A tyrosine on one of the target's helices sits at the centre of this site, with all three CDRs of a nanobody gathered around it. Beside it lies a hydrophobic patch, and a row of polar side chains runs along the same helix. The target is a bacterial DUF5659 domain-containing protein, possibly a single domain of it.

Target sequence: MERAKEFTTSDLYLTSAISILLKIKPDFIVKNNRTLFVFQVSNDLYQAMSDFNSGVAINAYDFSQMIKRMRSEMITRRDMKNNNGRH

Starting nanobody: QVQLVESGGGLVQPGGRLRLSCAASGFDLSKAAIQWYRQSPGTERELVAAIVIAYGFIDYGDSVKGRFTISRDNAKTTVYLEMNSLKPEDTATYYCSALALKKAYWGRGTQVTVSS

Structure prediction before any mutation:
Amino acid sequence: MERAKEFTTSDLYLTSAISILLKIKPDFIVKNNRTLFVFQVSNDLYQAMSDFNSGVAINAYDFSQMIKRMRSEMITRRDMKNNNGRH
Amino acid sequence: QVQLVESGGGLVQPGGRLRLSCAASGFDLSKAAIQWYRQSPGTERELVAAIVIAYGFIDYGDSVKGRFTISRDNAKTTVYLEMNSLKPEDTATYYCSALALKKAYWGRGTQVTVSS
Repeated sequence: MERAKEFTTSDLYLTSAISILLKIKPDFIVKNNRTLFVFQVSNDLYQAMSDFNSGVAINAYDFSQMIKRMRSEMITRRDMKNNNGRH
Repeated sequence: QVQLVESGGGLVQPGGRLRLSCAASGFDLSKAAIQWYRQSPGTERELVAAIVIAYGFIDYGDSVKGRFTISRDNAKTTVYLEMNSLKPEDTATYYCSALALKKAYWGRGTQVTVSS
């Protein structure tokens, strides 16, 4: 039965919150010239998604820095794909 | 006060179908992750289905994928589990769980028995 299931999202804020709450990093994939964030499905993931949507407290500085990091990764990953295939 | 009440269990023949309901009160269903678990005597609880309503994410355990469907009705604060093509191995107590704000809430469970 057991295979890894994945949750994929383009939501920068959700991704940043999950990363902080679970102390993990997403994987990245590029589709249709957009970077998507990928997490392994788990009960902890369900909890983090629900906690964020329900207004759980997150350190404001940590959140702002995580958003900056994830945006940078998003751009870098997309640009790497474009360099490999377009120019 | 958060409360979850399951209903709709019963005795059914193999190949039959049932619809379970999880009536929720005391929280905003649209903000939570709702899960169905099941447990047979002598086994660990098994995730059957989950829905994270705000993000439209639905997941199923491999043993029920294609046979069971999770859905919701926010107007009635209810999450459903439609169970089709039931097998004897689906016999279990089914529990509804809600995840919100670092807590998990559980219902009391409803018994489903699939027997010829």

Structures and outcomes alike are computed rather than measured, with each edit's effect inferred from a predicted interface. Numbering is sequential along each chain, not by an antibody scheme, and every edit is in the binder.

## Trial 1: Positions 54, 55 and 101

Ala54Gly, Tyr55Thr and Leu101Val shorten three side chains. In CDR2, Ala54 grazes target Asn53, and Tyr55 lies against Leu14, Met49 and Asn53. In CDR3, Leu101 rests on target Ser54 and hydrogen-bonds through its backbone to Asp51. The set is predicted to be harmful. No reliable pose emerges, and the blame cannot be divided.

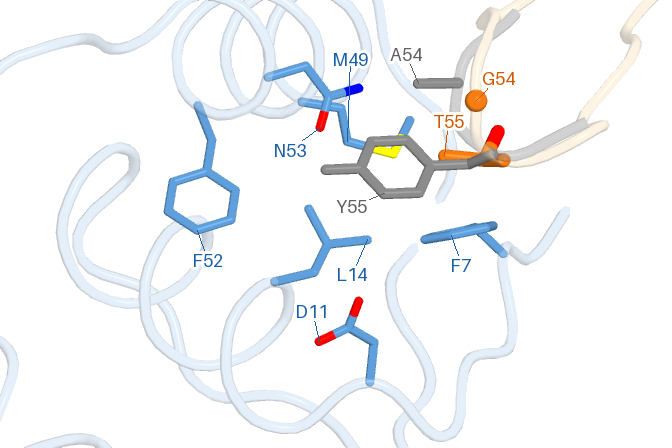
Tyr55Thr and Ala54Gly near target Leu14, Met49 and Asn53, with old side chains gray, new ones orange and target residues blue. The close-ups each come from a single predicted structure, whose polar contacts are dashed; only those that persist from model to model count as bonds in the text.

## Trial 2: Position 101

Leu101His puts an imidazole where leucine meets target Asp51 and Ser54. It is predicted to be harmless, but brings no gain and is not kept. The histidine only brushes those residues, and binder Lys102 leaves target Val56, suggesting that these contacts are dispensable.

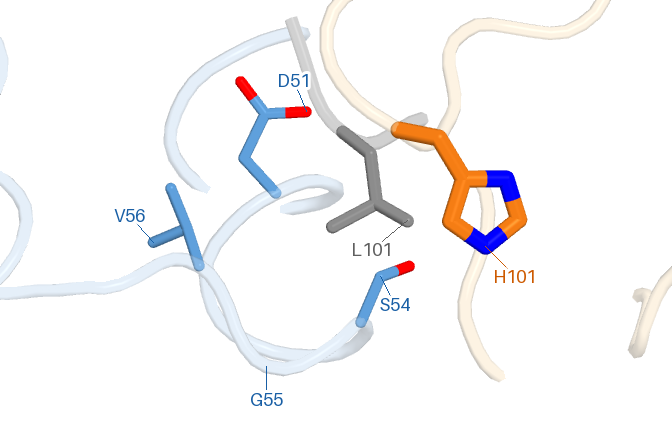
Leu101His beside target Asp51, Ser54, Gly55 and Val56.

## Trial 3: Positions 33, 57 and 102

Ala33Trp, Phe57Tyr and Lys102Leu alter one residue in each CDR. Ala33 sits against target Tyr46 with its backbone bonded to Ser50, Phe57 covers target Phe7, Val41 and Tyr46, and Lys102 meets target Asp51 and Val56. Together the edits are predicted to be very harmful, leaving no dependable pose. An indole in an alanine's space is the likeliest culprit, though it is not tested alone.

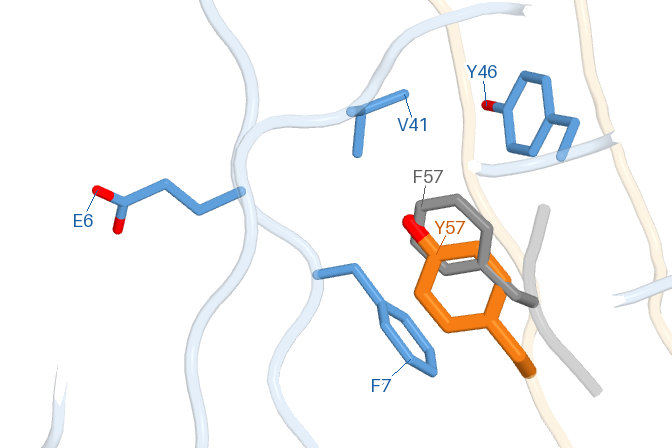
Phe57Tyr among target Phe7, Val41 and Tyr46.

## Trial 4: Position 55

Tyr55Leu removes the ring lying on target Leu14, Met49 and Asn53. The swap is predicted to be harmless, and the starting sequence remains the best design so far. Leucine keeps Leu14 and Met49 and trades Asn53 for Phe7, so this patch apparently does not require an aromatic partner.

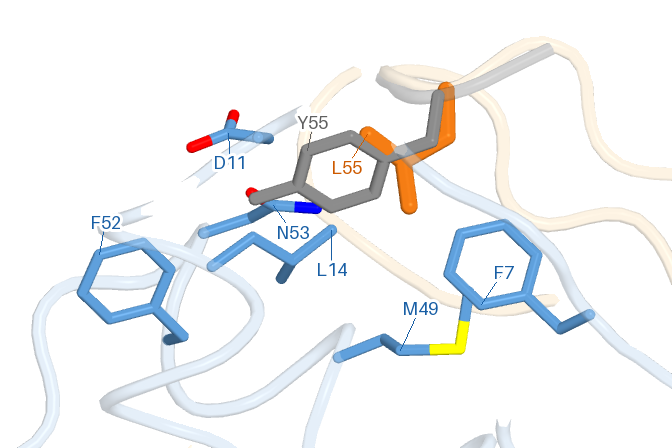
Tyr55Leu with target Phe7, Leu14, Met49 and Asn53.

## Trial 5: Position 35

Gln35His replaces a CDR1 amide that hydrogen-bonds to target Asn43. This edit is predicted to be harmful, and the binder cannot be placed with confidence. Histidine can also form hydrogen bonds, but its rigid ring may not reproduce glutamine's geometry.

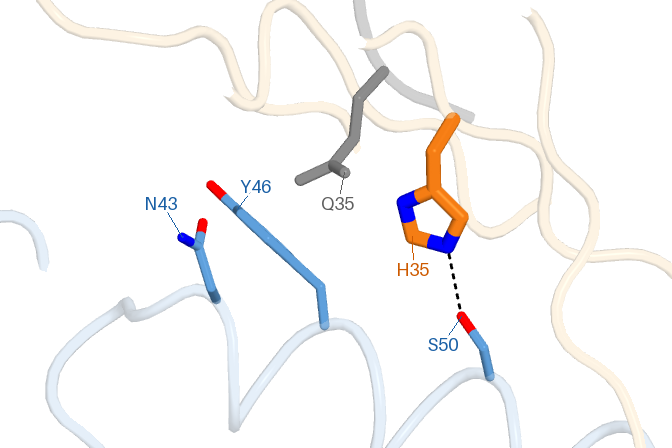
Gln35His near target Asn43, Tyr46 and Ser50.

## Trial 6: Positions 55 and 101

Tyr55Val and Leu101Thr bring β-branched residues to the contacts with target Leu14 and Met49, and with Asp51 and Ser54, respectively. The pair is predicted to be neutral and is set aside. Valine reaches target Phe7, Leu14 and Met49, while threonine preserves the backbone bond to Asp51. That seems sufficient, although binder Lys31 loses its bond to target Ser54 and binder Lys102 its contact with Val56.

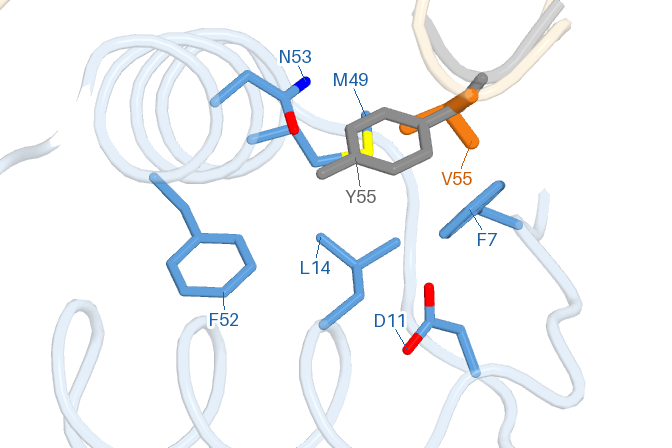
Tyr55Val with target Phe7, Leu14 and Met49.

## Trial 7: Positions 57, 59 and 102

The edits are Phe57Leu, Asp59Pro and Lys102His. Phe57 and Asp59 both engage target Tyr46, Asp59 also forms a salt bridge with target Lys5, and Lys102 leans on target Val56. The combination is predicted to be harmful, with no trustworthy pose. Proline cannot make the salt bridge and may distort the backbone, but the other edits could contribute.

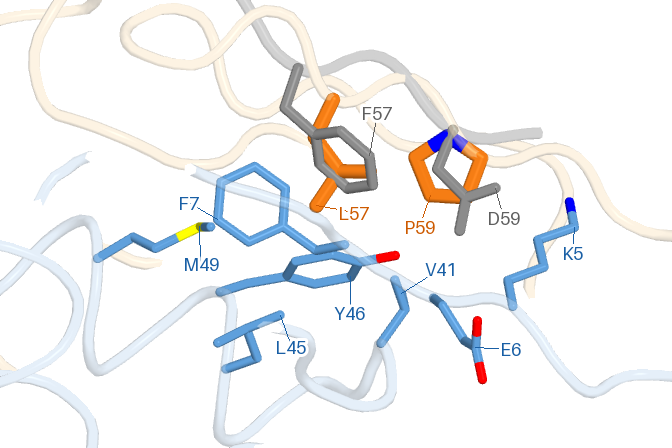
Phe57Leu and Asp59Pro near target Lys5, Phe7, Val41 and Tyr46.

## Trial 8: Position 33

Ala33Met lengthens the side chain that sits against target Tyr46, next to Ser50. The longer residue is predicted to be harmful, and no clear pose remains. Since methionine is also hydrophobic, the probable difficulty is lack of room.

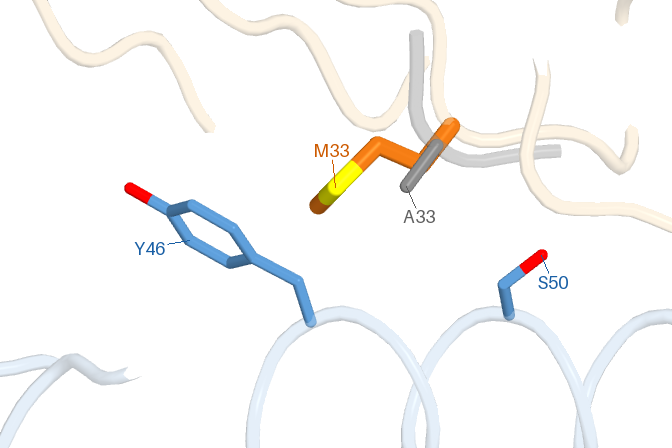
Ala33Met beside target Tyr46 and Ser50.

## Trial 9: Positions 32 and 55

Ala32His changes a CDR1 residue that skims target Ser50, and Tyr55Ile replaces the ring on target Leu14, Met49 and Asn53. They are predicted to be harmless, without earning a place in the design. Histidine hydrogen-bonds to Ser50, isoleucine covers Phe7, Leu14 and Met49, and binder Lys102 slips off target Val56. An added hydrogen bond need not be a net gain, perhaps because it only replaces one to water.

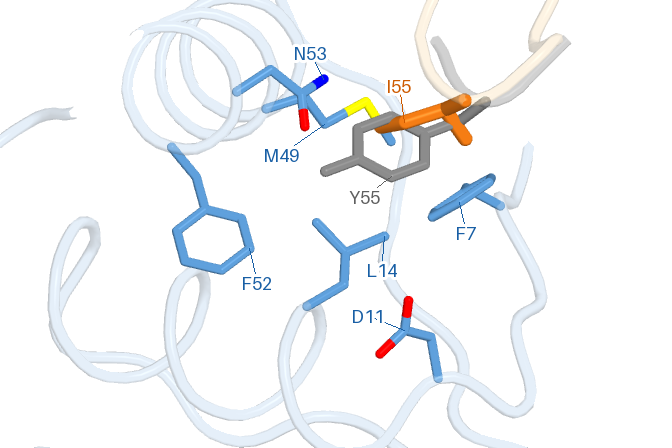
Tyr55Ile with target Phe7, Leu14 and Met49.

## Trial 10: Position 59

Asp59Lys reverses the charge of the CDR2 residue that pairs with target Lys5 and hydrogen-bonds to Tyr46. The reversal is predicted to be harmful. There is no reliable pose to inspect, but repulsion between the two lysines is a natural explanation.

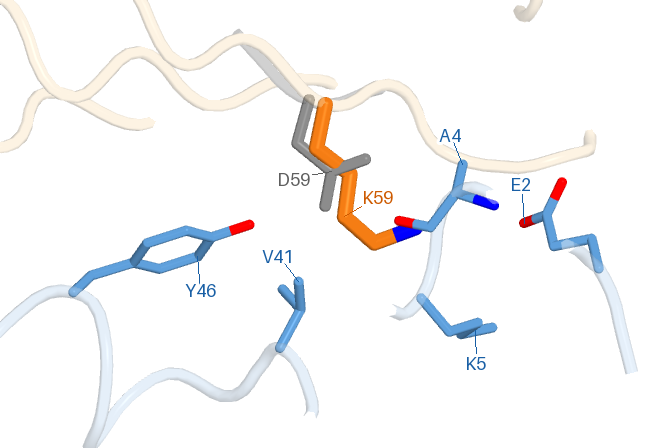
Asp59Lys near target Glu2, Lys5 and Tyr46.

## Trial 11: Position 33

Ala33Asp adds a carboxylate to the methyl group touching target Tyr46. This single edit is predicted to be very harmful and yields no convincing pose. Beyond crowding the site, it probably buries a charge with no partner to repay the loss of water.

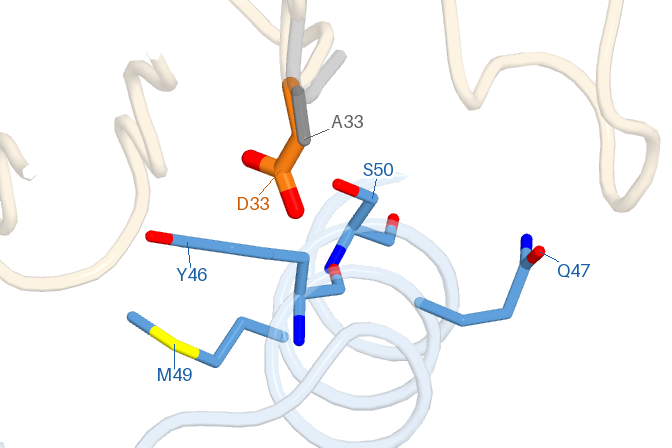
Ala33Asp, laid onto the earlier design's pose, with target Tyr46, Gln47, Met49 and Ser50.

## Trial 12: Position 102

Lys102Gly strips the side chain from a residue that rests on target Val56 and bonds through its backbone to Asp51. Its removal is predicted to be harmless, though the lysine stays in the design. Glycine retains the Asp51 bond, so the side chain appears to contribute little.

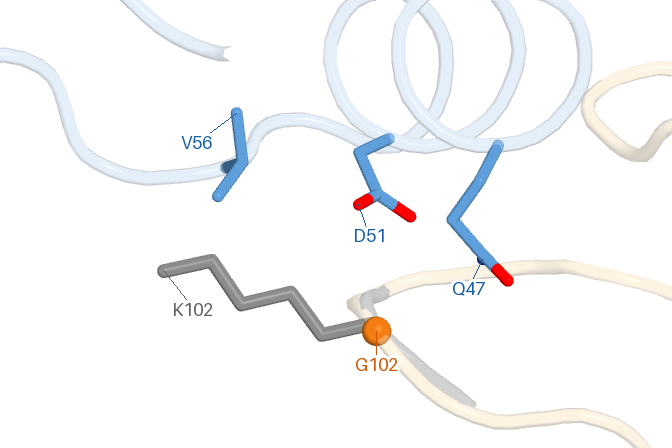
Lys102Gly near target Gln47, Asp51 and Val56.

## Trial 13: Positions 33 and 103

Ala33Gln changes the contact with target Tyr46, and Lys103Leu changes a CDR3 residue whose backbone bonds to target Gln47. The pair is predicted to be very harmful, with no settled pose. The edits are not separated, but glutamine fits the pattern of larger residues faring badly at position 33.

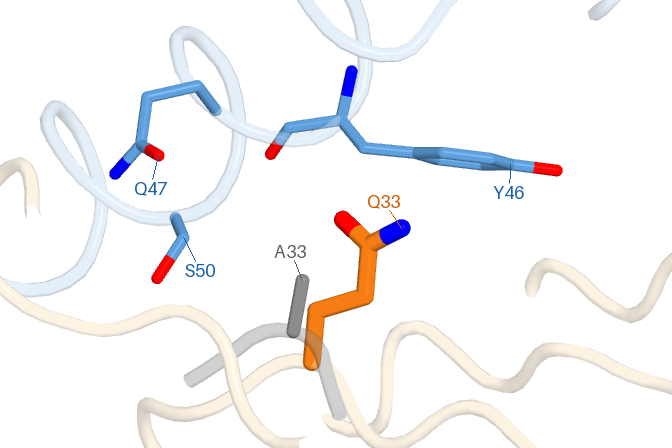
Ala33Gln beside target Tyr46, Gln47 and Ser50.

## Trial 14: Positions 35 and 55

Gln35Glu and Tyr55Asp introduce two acids, one at the hydrogen bond to target Asn43 and one at the contact with Leu14, Met49 and Asn53. They are predicted to be very harmful, and the binder's placement becomes uncertain. Either charge could be costly to bury, and the aspartate may also be repelled by target Asp11.

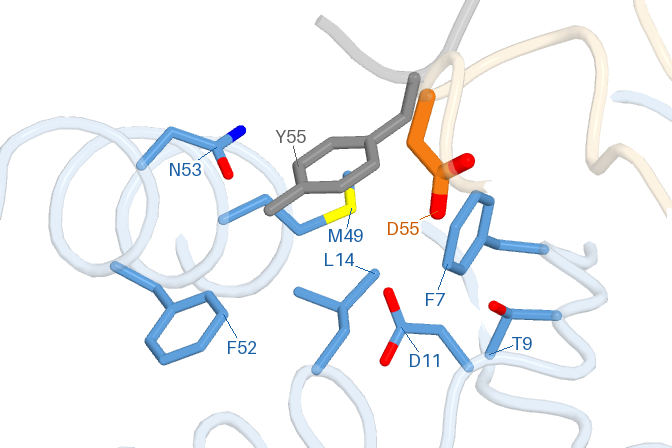
Tyr55Asp with target Asp11, Leu14, Met49 and Asn53.

## Trial 15: Positions 30, 32 and 100

Ser30Asn, Ala32Phe and Ala100Arg enlarge three lightly engaged residues. Ser30 grazes target Asn53, Ala32 target Ser50, and Ala100 target Gln47, Ser50, Asp51 and Ser54. The trio is predicted to be harmful. Added bulk may crowd the helix, but without a dependable pose the cause stays open.

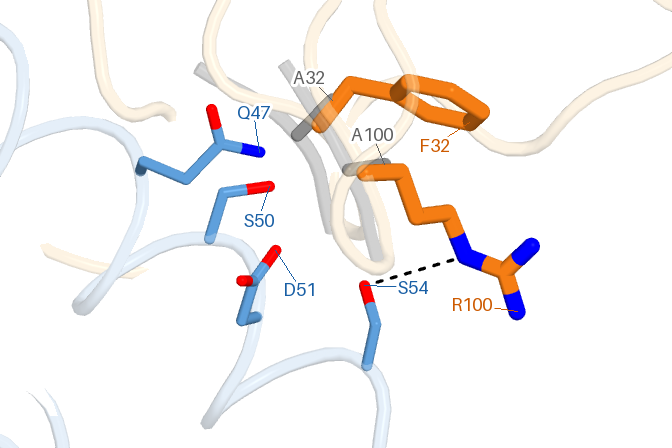
Ala100Arg and Ala32Phe near target Gln47, Ser50, Asp51 and Ser54.

## Trial 16: Position 50

Ala50Gly removes a CDR2 methyl group that presses on target Tyr46. It is predicted to be helpful, giving a new best design so far. Glycine hardly reaches Tyr46, but binder Gln35 now meets that tyrosine and binder Phe57 gains target Met49, while binder Lys102 loses Val56. Removing the methyl probably lets its neighbours settle closer to the helix.

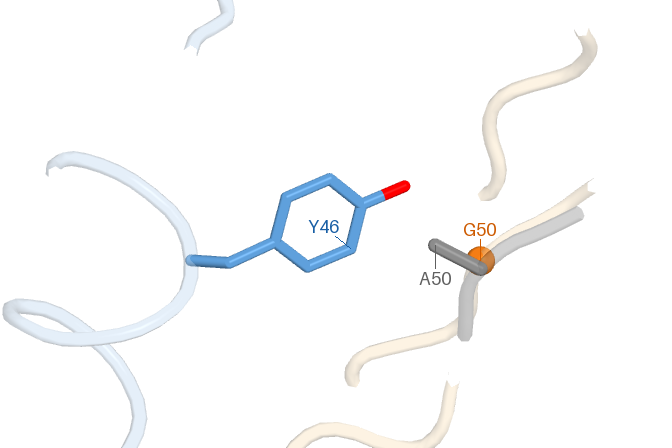
Ala50Gly beside target Tyr46.

## Trial 17: Positions 100 and 103

Ala100Phe and Lys103Asn are added to the Gly50 design, where Ala100 skims target Gln47, Ser50, Asp51 and Ser54, and Lys103 now only brushes Gln47. The pair is predicted to be helpful and is carried forward. Asn103 makes a backbone bond to Gln47 and binder Lys102 regains target Val56, although binder Ala33 loses its bond to Ser50. Phe100 touches the target as lightly as alanine does, so the contacts explain the gain poorly. A better-seated CDR3 is one possibility.

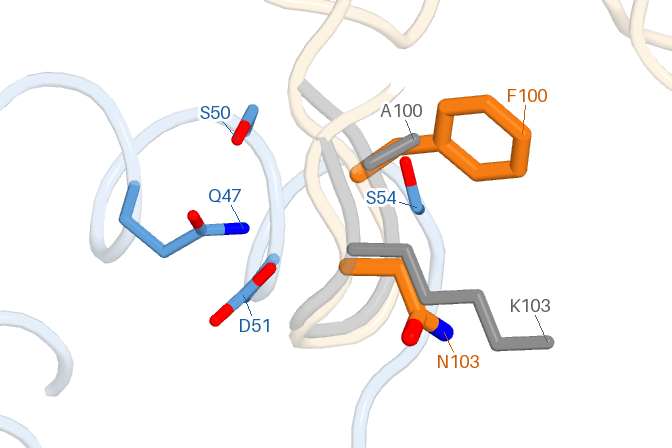
Ala100Phe and Lys103Asn near target Gln47, Ser50, Asp51 and Ser54.

## Trial 18: Positions 55, 56 and 101

Tyr55Glu, Gly56Asp and Leu101His are made on that design. Tyr55 lies on target Leu14, Met49 and Asn53, Gly56 has no lasting contact, and Leu101 meets target Asp51 and Ser54. The set is predicted to be helpful, and all three edits are kept.

His101 gives up the Asp51 bond but hydrogen-bonds with target Ser54 and nestles against Ser54, Gly55 and Val56. Binder Phe100 also settles onto Ser54. Glu55 keeps target Leu14 and hydrogen-bonds to Asn53, despite the like charge of nearby Asp11, while binder Asp56 finds no steady partner. Binder Ser30 and Lys31 lose backbone bonds to the target, though Lys31 gains packing against Asn53.

The new polar contacts plausibly outweigh the losses, but no single edit can take the credit. Leu101His alone is neutral in trial 2, so its fit seems to depend on the surrounding sequence.

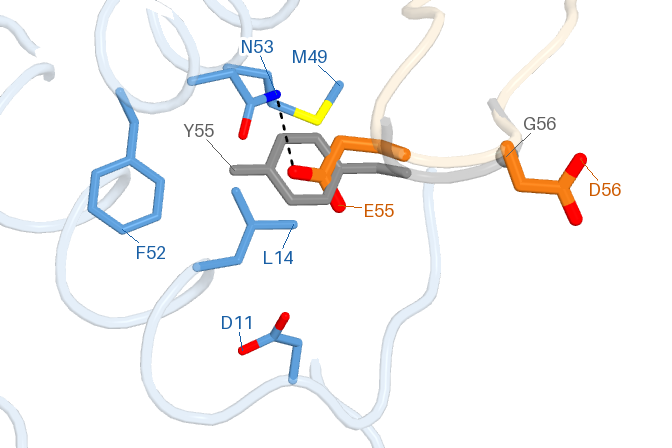
Tyr55Glu and Gly56Asp near target Asp11, Leu14, Met49 and Asn53.

## The resulting design

The best design overall carries Ala50Gly, Tyr55Glu, Gly56Asp, Ala100Phe, Leu101His and Lys103Asn. It is predicted to be far better than the start, with moderate confidence in the modelled interface.

Final nanobody: QVQLVESGGGLVQPGGRLRLSCAASGFDLSKAAIQWYRQSPGTERELVAGIVIAEDFIDYGDSVKGRFTISRDNAKTTVYLEMNSLKPEDTATYYCSALFHKNAYWGRGTQVTVSS

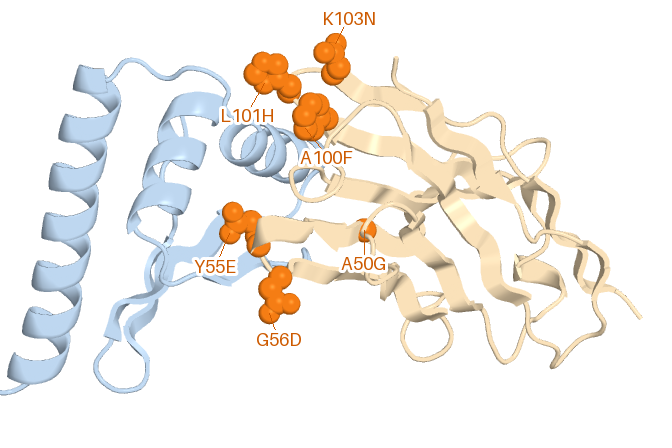
The whole final complex, with the target pale blue, the binder pale orange and side chains that differ from the start as orange spheres.

## What this target wants

The predictions favor a close fit around target Tyr46, with small binder residues, alanine at 33 and glycine at 50, among the hydrophobic Val52, Phe57 and Leu99. Polar contacts flank this core. Binder Gln35 and Tyr37 hydrogen-bond to target Asn43, binder Tyr60 and Asp62 hold target Lys5, and the CDR3 backbone bonds to target Gln47, Ser50, Asp51 and Ser54.

The edges allow more choice. Binder position 55 accepts aliphatic residues against target Leu14 and Met49 or, alongside other edits, a glutamate reaching Asn53. Position 102 needs no side chain in the starting design, and Phe100, His101 and Asn103 are favored in the combinations tried.

The predictions argue against bulk or charge at binder position 33 and against histidine at 35. They also disfavor lysine at 59, near target Lys5, even though Asp59 is no longer among the main contacts in the final model.